# Mutating an antibody Fv against a GCN5 family acetyltransferase

Target, a GCN5 family acetyltransferase from Actinomycetes: MLTVVPVDQASWADLQAIFGDRGDPARCRCQYFKDTPAEWRSGTAEERAERLRAQTADHATGLVAYLGGEPAGWCAVEPRTAYRRLLTSRLVWAGRDEDKADDGVWAVTCFVTRKGFRRQGVSTALAKAAGEFARERGARAVEGYPLVVEPGQKLAWPGELFVGTTGIFADAGFTEVSRPTARRVVMRLTC

Starting Fv, numbered sequentially along each chain: VH: EVKLDETGGGLVQPGRPMKLSCVASGFDFEDVHMNWVRQSPEKGLEWVAQIADPWYDSETYYSDSVKGRFTISRDDSKSSVYLQMNNLRVEDMGIYYCTGRLSDDVYWGQGTSVTVSS VL: DVVMTQTPLSLPVSLGDQASISCRSSQSIEDFFFDSNLRWYLQKPGQSPKVLIYKVSNRASGVPDRFSGSGSGTDFTLKISRVEAEDLGVYFCSQQYDFPITFGGGTKLEIK

Predicted complex (target, then binder):
Amino acid sequence: MLTVVPVDQASWADLQAIFGDRGDPARCRCQYFKDTPAEWRSGTAEERAERLRAQTADHATGLVAYLGGEPAGWCAVEPRTAYRRLLTSRLVWAGRDEDKADDGVWAVTCFVTRKGFRRQGVSTALAKAAGEFARERGARAVEGYPLVVEPGQKLAWPGELFVGTTGIFADAGFTEVSRPTARRVVMRLTC
Amino acid sequence: EVKLDETGGGLVQPGRPMKLSCVASGFDFEDVHMNWVRQSPEKGLEWVAQIADPWYDSETYYSDSVKGRFTISRDDSKSSVYLQMNNLRVEDMGIYYCTGRLSDDVYWGQGTSVTVSS
Amino acid sequence: DVVMTQTPLSLPVSLGDQASISCRSSQSIEDFFFDSNLRWYLQKPGQSPKVLIYKVSNRASGVPDRFSGSGSGTDFTLKISRVEAEDLGVYFCSQQYDFPITFGGGTKLEIK
Repeated sequence: MLTVVPVDQASWADLQAIFGDRGDPARCRCQYFKDTPAEWRSGTAEERAERLRAQTADHATGLVAYLGGEPAGWCAVEPRTAYRRLLTSRLVWAGRDEDKADDGVWAVTCFVTRKGFRRQGVSTALAKAAGEFARERGARAVEGYPLVVEPGQKLAWPGELFVGTTGIFADAGFTEVSRPTARRVVMRLTC
Repeated sequence: EVKLDETGGGLVQPGRPMKLSCVASGFDFEDVHMNWVRQSPEKGLEWVAQIADPWYDSETYYSDSVKGRFTISRDDSKSSVYLQMNNLRVEDMGIYYCTGRLSDDVYWGQGTSVTVSS
Repeated sequence: DVVMTQTPLSLPVSLGDQASISCRSSQSIEDFFFDSNLRWYLQKPGQSPKVLIYKVSNRASGVPDRFSGSGSGTDFTLKISRVEAEDLGVYFCSQQYDFPITFGGGTKLEIK
């Protein structure tokens, strides 16, 4: 049974189990979109873990998925303005004329699926729950910034898959609103 | 001090197998994606295969020129990566480098020479 | 496959000269935020390649500040402000964004 809760209803221990102590999630802790490029280069994995802990203790900055009672995955979901890195991205804003300070638009920026729980629908469930979570908190829209991954395509830099894929967001009811490159899309769910 | 030490190269006849080994030290091997890259005068540097770190389930990737003939593997308890090369061809000859990648850091060994000749 | 094309193939210089090496990719290798996983290597005779620059413009540890990288999209440049004898060898660019990982054909930096 797959269930999703806001992170303030999950333990830090469960969140730690999802991120692990090795690999890209342990080094990143989904802090990439909250850092400037300079902060990212100078930060340590320990500092990022501490920031995640403080953020999730302060309020529900994301969702935790459980599969069979086990912590299985995480996604980050907050107002788009909480993600400073998005404000400076050329791809996110290409061809779009929007107010970057609009707190009514939320974003789902980072998915982590725990090792051993992959390919069981965890990311899709998180994306669906993120839409509901944001809507319940007054969002007018939720955005994702997934990759287009062609059948059989493998990325040499798989860390980019943490933003999700177009299939995950499409299955969650998001639709494409911008495609600045062949592999980069902005997808939106209107609430 | 980071070190990657390749062994197992030498002379082999076309159609025969050969196994290369690489032993790593000076970094946490379980955090590192490992690769084989070969170099020849005719083709320059060519990526051969990658095996991801265990967080990515040690997933393997191969260039089209070797897919089906070569197998990359790792033994994290020995900080080692291997390349089993079957049905070797003359075009496979060159210097084979073991390389490792952790985020933006890239480590290279000194290389082991593979000569494929009748 | 992403083809990496380097120019020139050979670059004769005098010590103290500025050197400039071009690398072009057959398609964009930019990630979501216009970062490109483009590396520059130097291979000295009898040695393995060593990383000089990663992600276009970031110098690897221990690399002198006379080395600089720039570029975006498909066009990338390595510049050496004052060539020293230890800089001689073959320079390669490489992309690690798509499989297969690919390398440029090399640029030999040599004394006139």

All structures and binding outcomes here were predicted by computation, not measured.

1. Heavy D104N changed a CDR-H3 aspartate that only grazed target Trp157. Binding-wise, the variant was predicted to be impaired, so the starting design stayed. The asparagine made no steady contact, and small shifts in the light chain's contacts did not explain the loss.

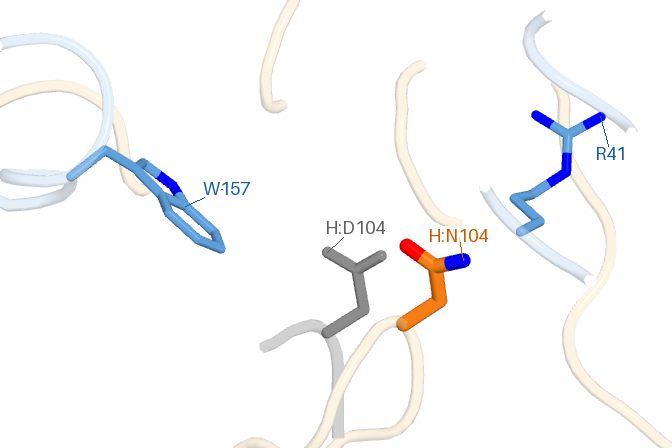
Heavy D104N with target Arg41 and Trp157, showing the old side chain in gray, the new in orange and the target's residues in blue. Only one of the repeated predictions is pictured each time, with dashes for its possible hydrogen bonds; the text goes by what most predictions agree on, which may be fewer bonds.

2. Heavy R101F came with light D98Q. The arginine had packed on target Trp157 and hydrogen-bonded to the Ala156 backbone, while the aspartate had formed a salt bridge with target Arg183. This binder was predicted to underperform the best design so far by a wide margin. The phenylalanine held no steady contact, and the glutamine hydrogen-bonded to target Gln153 and Arg183. Either mutation could have been responsible.

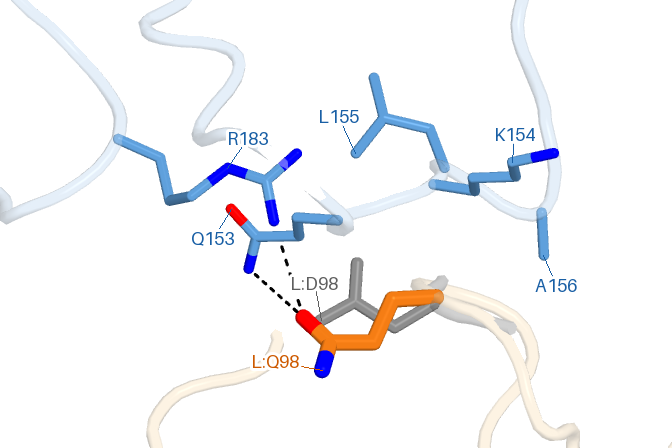
Light D98Q with target Gln153, Lys154 and Arg183.

3. Heavy Y56K replaced a CDR-H2 tyrosine that hydrogen-bonded to target Asp24 and packed against it and Pro158. With this mutation, engagement with the target was expected to be severely impaired. No reliable pose emerged. Although lysine complements aspartate in charge, it probably could not replace the ring's broad packing surface.

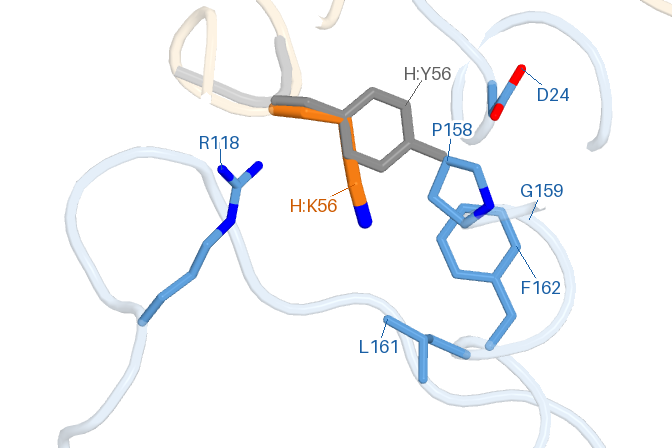
Heavy Y56K with target Asp24, Pro158 and Phe162.

4. Heavy D31W and S103M changed an aspartate that bridged to target Arg22 and Arg27, and a serine that brushed target Trp157. In the prediction, the pair seemed to hurt binding badly. The complex could not be modelled with confidence. Losing an acid between arginines was a plausible cause, though neither mutation was tested alone.

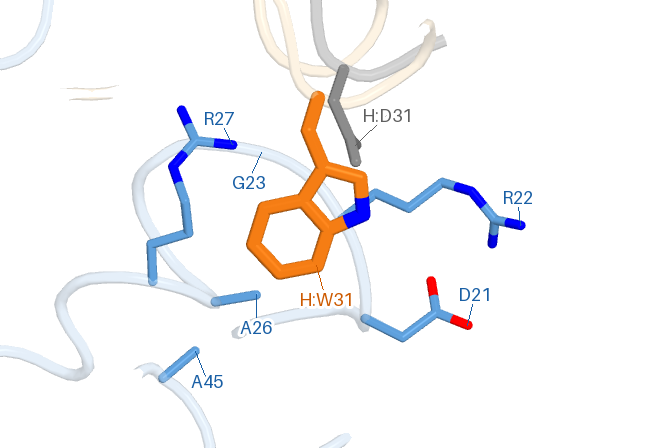
Heavy D31W with target Arg22, Gly23 and Arg27.

5. Heavy R101M changed only the arginine that touched target Ala156 and Trp157. The variant was computed to be a worse binder than the best design so far. Methionine found no lasting contact, although light Asp35 gained a hydrogen bond to target Tyr32. In this setting the arginine's contacts apparently mattered, and methionine's side chain could not donate the hydrogen bond.

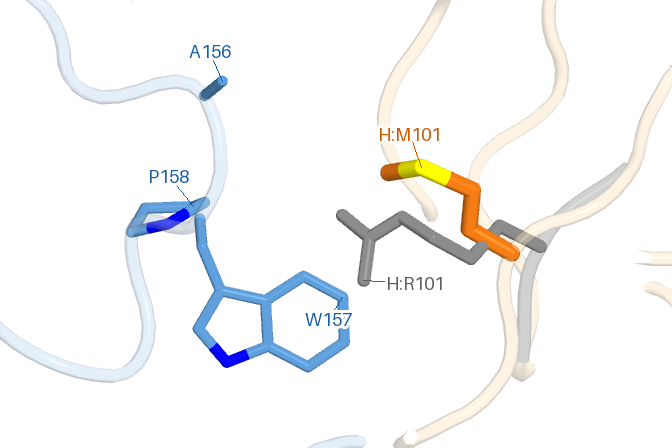
Heavy R101M with target Ala156, Trp157 and Pro158.

6. Heavy D57Y was built from the best design so far, where this aspartate formed salt bridges with target Lys115 and Arg118. It was predicted to be much the weaker binder. The tyrosine packed on both residues and hydrogen-bonded to the target Gly116 backbone, while heavy Arg101 lost its packing on Trp157. This basic patch likely needed a negative charge more than extra surface.

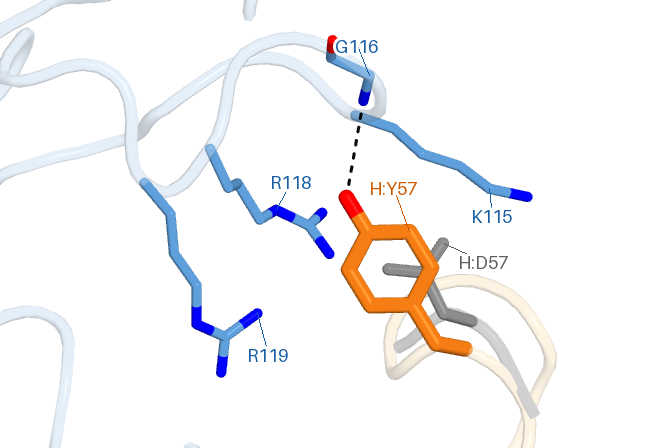
Heavy D57Y with target Lys115, Gly116 and Arg118.

7. Heavy W55Y came with light D31N, D98Y and F99L. The tryptophan had packed on target Gly23, Pro25, Arg118 and Phe162. Light Asp31 had sat near target Glu160, light Asp98 had bridged to Arg183, and light Phe99 had covered target residues 154–156. Predicted binding was improved, and all four mutations were carried forward. Heavy Tyr55 kept most of the packing and a backbone hydrogen bond to Arg118. Light Asn31 hydrogen-bonded to Glu160, light Tyr98 packed on target Gln153, Leu155 and Arg183, and light Leu99 paired backbones with Lys154. Relieved repulsion and a closer fit along this target loop may both have helped, but no mutation was isolated.

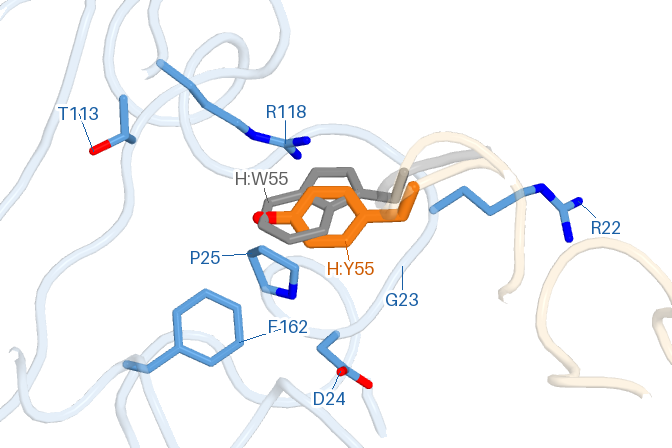
Heavy W55Y with target Gly23, Pro25, Arg118 and Phe162.

8. Heavy Q50M and Y55L were combined with light Y97W and L99Y. Heavy Gln50, light Tyr97 and light Leu99 had hydrogen-bonded to the target backbone at Ala156 or Lys154, and heavy Tyr55 had packed around Pro25. The binder was predicted to fall far short of the best design so far. It had no dependable pose. Larger CDR-L3 rings may have crowded the target loop, but the cause could not be singled out.

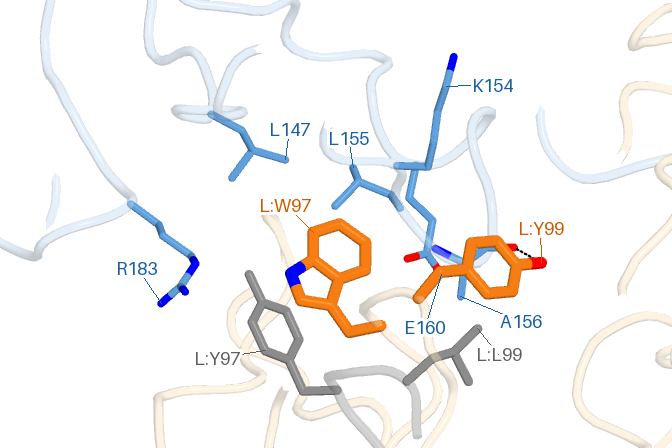
Light Y97W and L99Y with target Lys154, Leu155, Ala156 and Glu160.

9. Heavy E30R and A52E changed a glutamate that bridged to target Arg22 and an alanine with no steady contact. With these mutations, engagement was expected to be enhanced, and both were kept. Heavy Glu52 formed a salt bridge with target Lys154 and packed on Pro158. Heavy Arg30 still packed on Arg22, now with like charges close together. The new glutamate offered the readier explanation, although it was never tried separately.

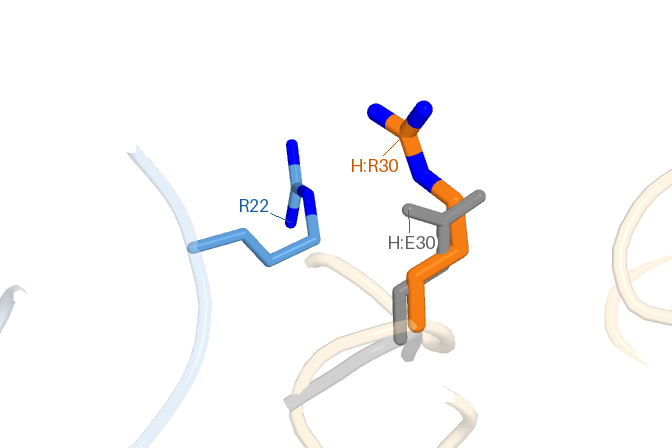
Heavy E30R with target Arg22.

10. Heavy D28L came with light L99I. The aspartate had formed a salt bridge with target Arg22, and the leucine had lain against target Lys154 and Ala156. The pair seemed to hurt predicted binding. Isoleucine reproduced the leucine's contacts, whereas heavy Leu28 held none. The missing salt bridge was therefore the likelier cause.

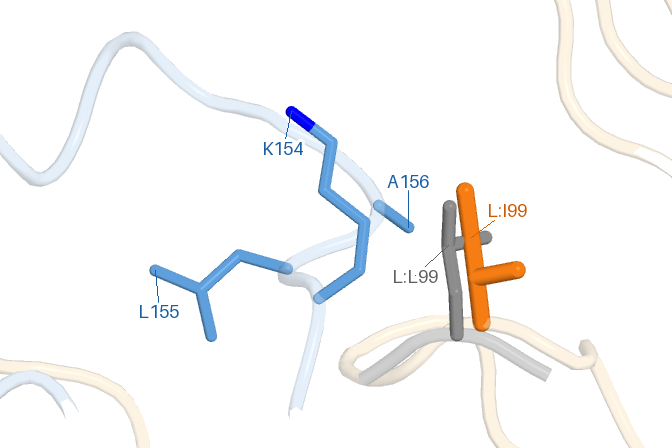
Light L99I with target Lys154, Leu155 and Ala156.

11. Heavy D28V, H33Y, Y55D and D57S were made together. The aspartates had bridged to target Arg22 and Arg118 respectively, the histidine had grazed target Trp157 and Pro158, and the tyrosine had packed on Gly23 and Pro25. The variant was modelled as a far worse binder than the best design so far. The pose shifted and both salt bridges disappeared. Heavy Tyr33 packed on Trp157 and Pro158, and heavy Asp55 paired with target Lys115, but these gains apparently could not offset the lost charge pairs and ring.

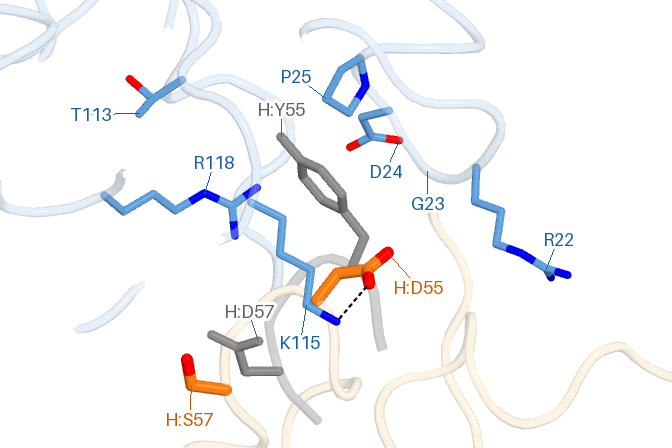
Heavy Y55D and D57S with target Pro25, Lys115 and Arg118.

12. Heavy P54T, Y55H and Y56L and light N31L were built into the best design so far. The proline's backbone had bonded to target Lys115, the tyrosines had covered target residues 23–25 and Pro158, and the asparagine had by now only brushed Glu160 and Arg184. This was predicted to be much the weaker binder. Heavy Thr54 kept the backbone bond and light Leu31 packed on Glu160, but heavy His55 lost Gly23 and heavy Leu56 lost Asp24. As with Y56K, removing the tyrosine at heavy 56 was a likely contributor.

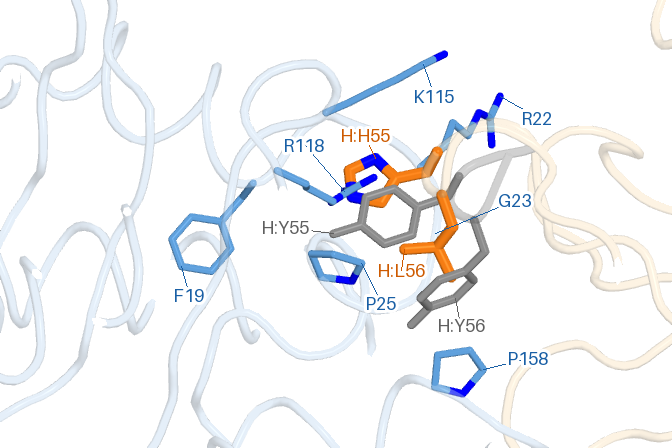
Heavy Y55H and Y56L with target Gly23, Pro25, Arg118 and Pro158.

13. Heavy D31S and R101I came with light Q27L and N31Q. The aspartate had bridged to target Arg22 and Arg27, while the other three residues had touched the target only lightly. Binding-wise, the variant was predicted to be greatly impaired. Heavy Ser31 hydrogen-bonded to the target Gly23 backbone, and the other new residues made little or no contact. Together with D31W, this suggested that heavy 31 needed its charge, without proving it.

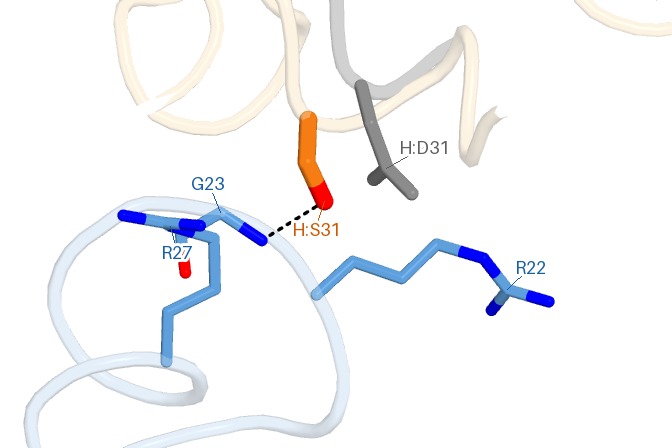
Heavy D31S with target Arg22, Gly23 and Arg27.

14. Heavy H33F replaced the CDR-H1 histidine that skimmed target Trp157 and Pro158. This binder was predicted to outbind the best design so far, and the mutation was kept. Phenylalanine packed on both residues, probably because a larger, less polar ring suited their nonpolar surfaces. Tyrosine had packed similarly in variant 11, where the accompanying mutations may have masked a benefit.

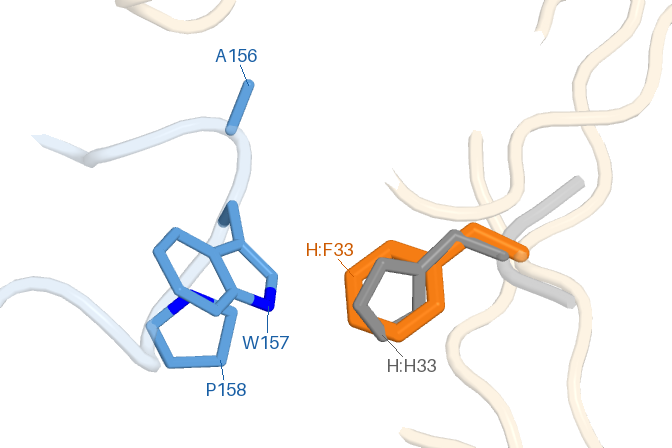
Heavy H33F with target Trp157 and Pro158.

15. Light Q96N shortened a CDR-L3 glutamine at the edge of target Ala156. Engagement was expected to be preserved, and the best design so far stayed unchanged. Asparagine made the same marginal contact, so there was probably little to gain or lose.

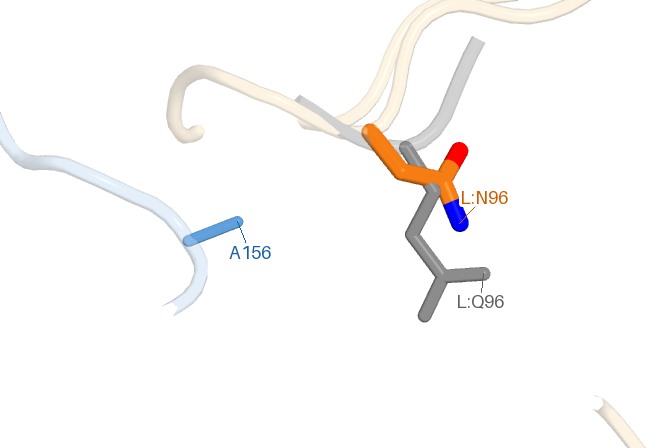
Light Q96N with target Ala156.

16. Heavy R101T replaced the arginine, which now only packed on target Trp157. It seemed not to matter for predicted binding and was not kept. Threonine made no steady contact, and heavy Gln50 lost its bond to target Ala156. The contrast with R101M may have reflected the setting: the arginine's own hydrogen bond had already gone, and heavy Phe33 now covered Trp157.

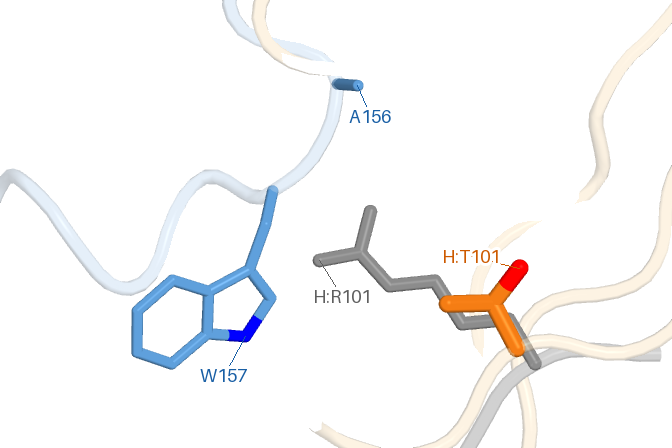
Heavy R101T with target Ala156 and Trp157.

The best design overall was variant 14, carrying heavy E30R, H33F, A52E and W55Y and light D31N, D98Y and F99L. It had a confidently modelled interface and was predicted to bind far better than the start.

Final Fv: VH: EVKLDETGGGLVQPGRPMKLSCVASGFDFRDVFMNWVRQSPEKGLEWVAQIEDPYYDSETYYSDSVKGRFTISRDDSKSSVYLQMNNLRVEDMGIYYCTGRLSDDVYWGQGTSVTVSS VL: DVVMTQTPLSLPVSLGDQASISCRSSQSIENFFFDSNLRWYLQKPGQSPKVLIYKVSNRASGVPDRFSGSGSGTDFTLKISRVEAEDLGVYFCSQQYYLPITFGGGTKLEIK

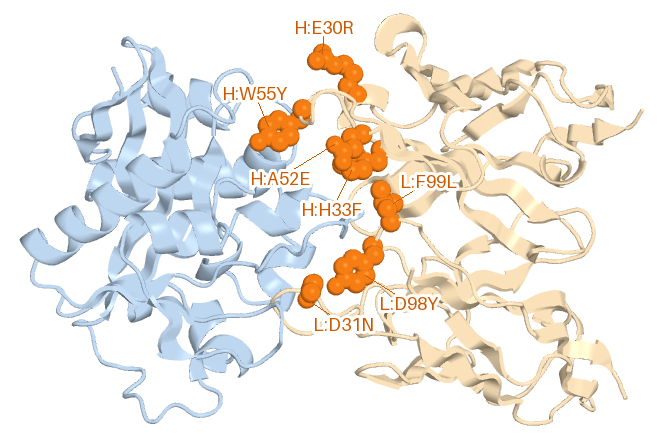
The whole final complex, with the target in pale blue, the binder in pale orange and the side chains that differ from the start as orange spheres.

For this target, the predictions favored acids at heavy 28 and 31, facing target Arg22 and, for the latter, Arg27, and another at heavy 57, facing Arg118. They favored aromatic rings at heavy 55 over target Pro25, at heavy 56 against Asp24 and Pro158, and at heavy 33 on Trp157 and Pro158. Glutamate at heavy 52 also packed on Pro158, though its salt bridge did not persist.

In the light chain, the preferred design used Tyr97, Tyr98 and Leu99 to hold target residues 153–156 through packing and backbone hydrogen bonds, with a neutral residue at light 31 near Glu160. Light phenylalanines 32–34 covered a patch including target Phe33, Leu91 and Tyr145, but were never varied.

The predictions argued against removing the acids at heavy 28, 31 and 57 or the CDR-H2 rings, even in exchange for new contacts. They also disfavored neutralizing heavy Asp104, for reasons the contacts left unexplained.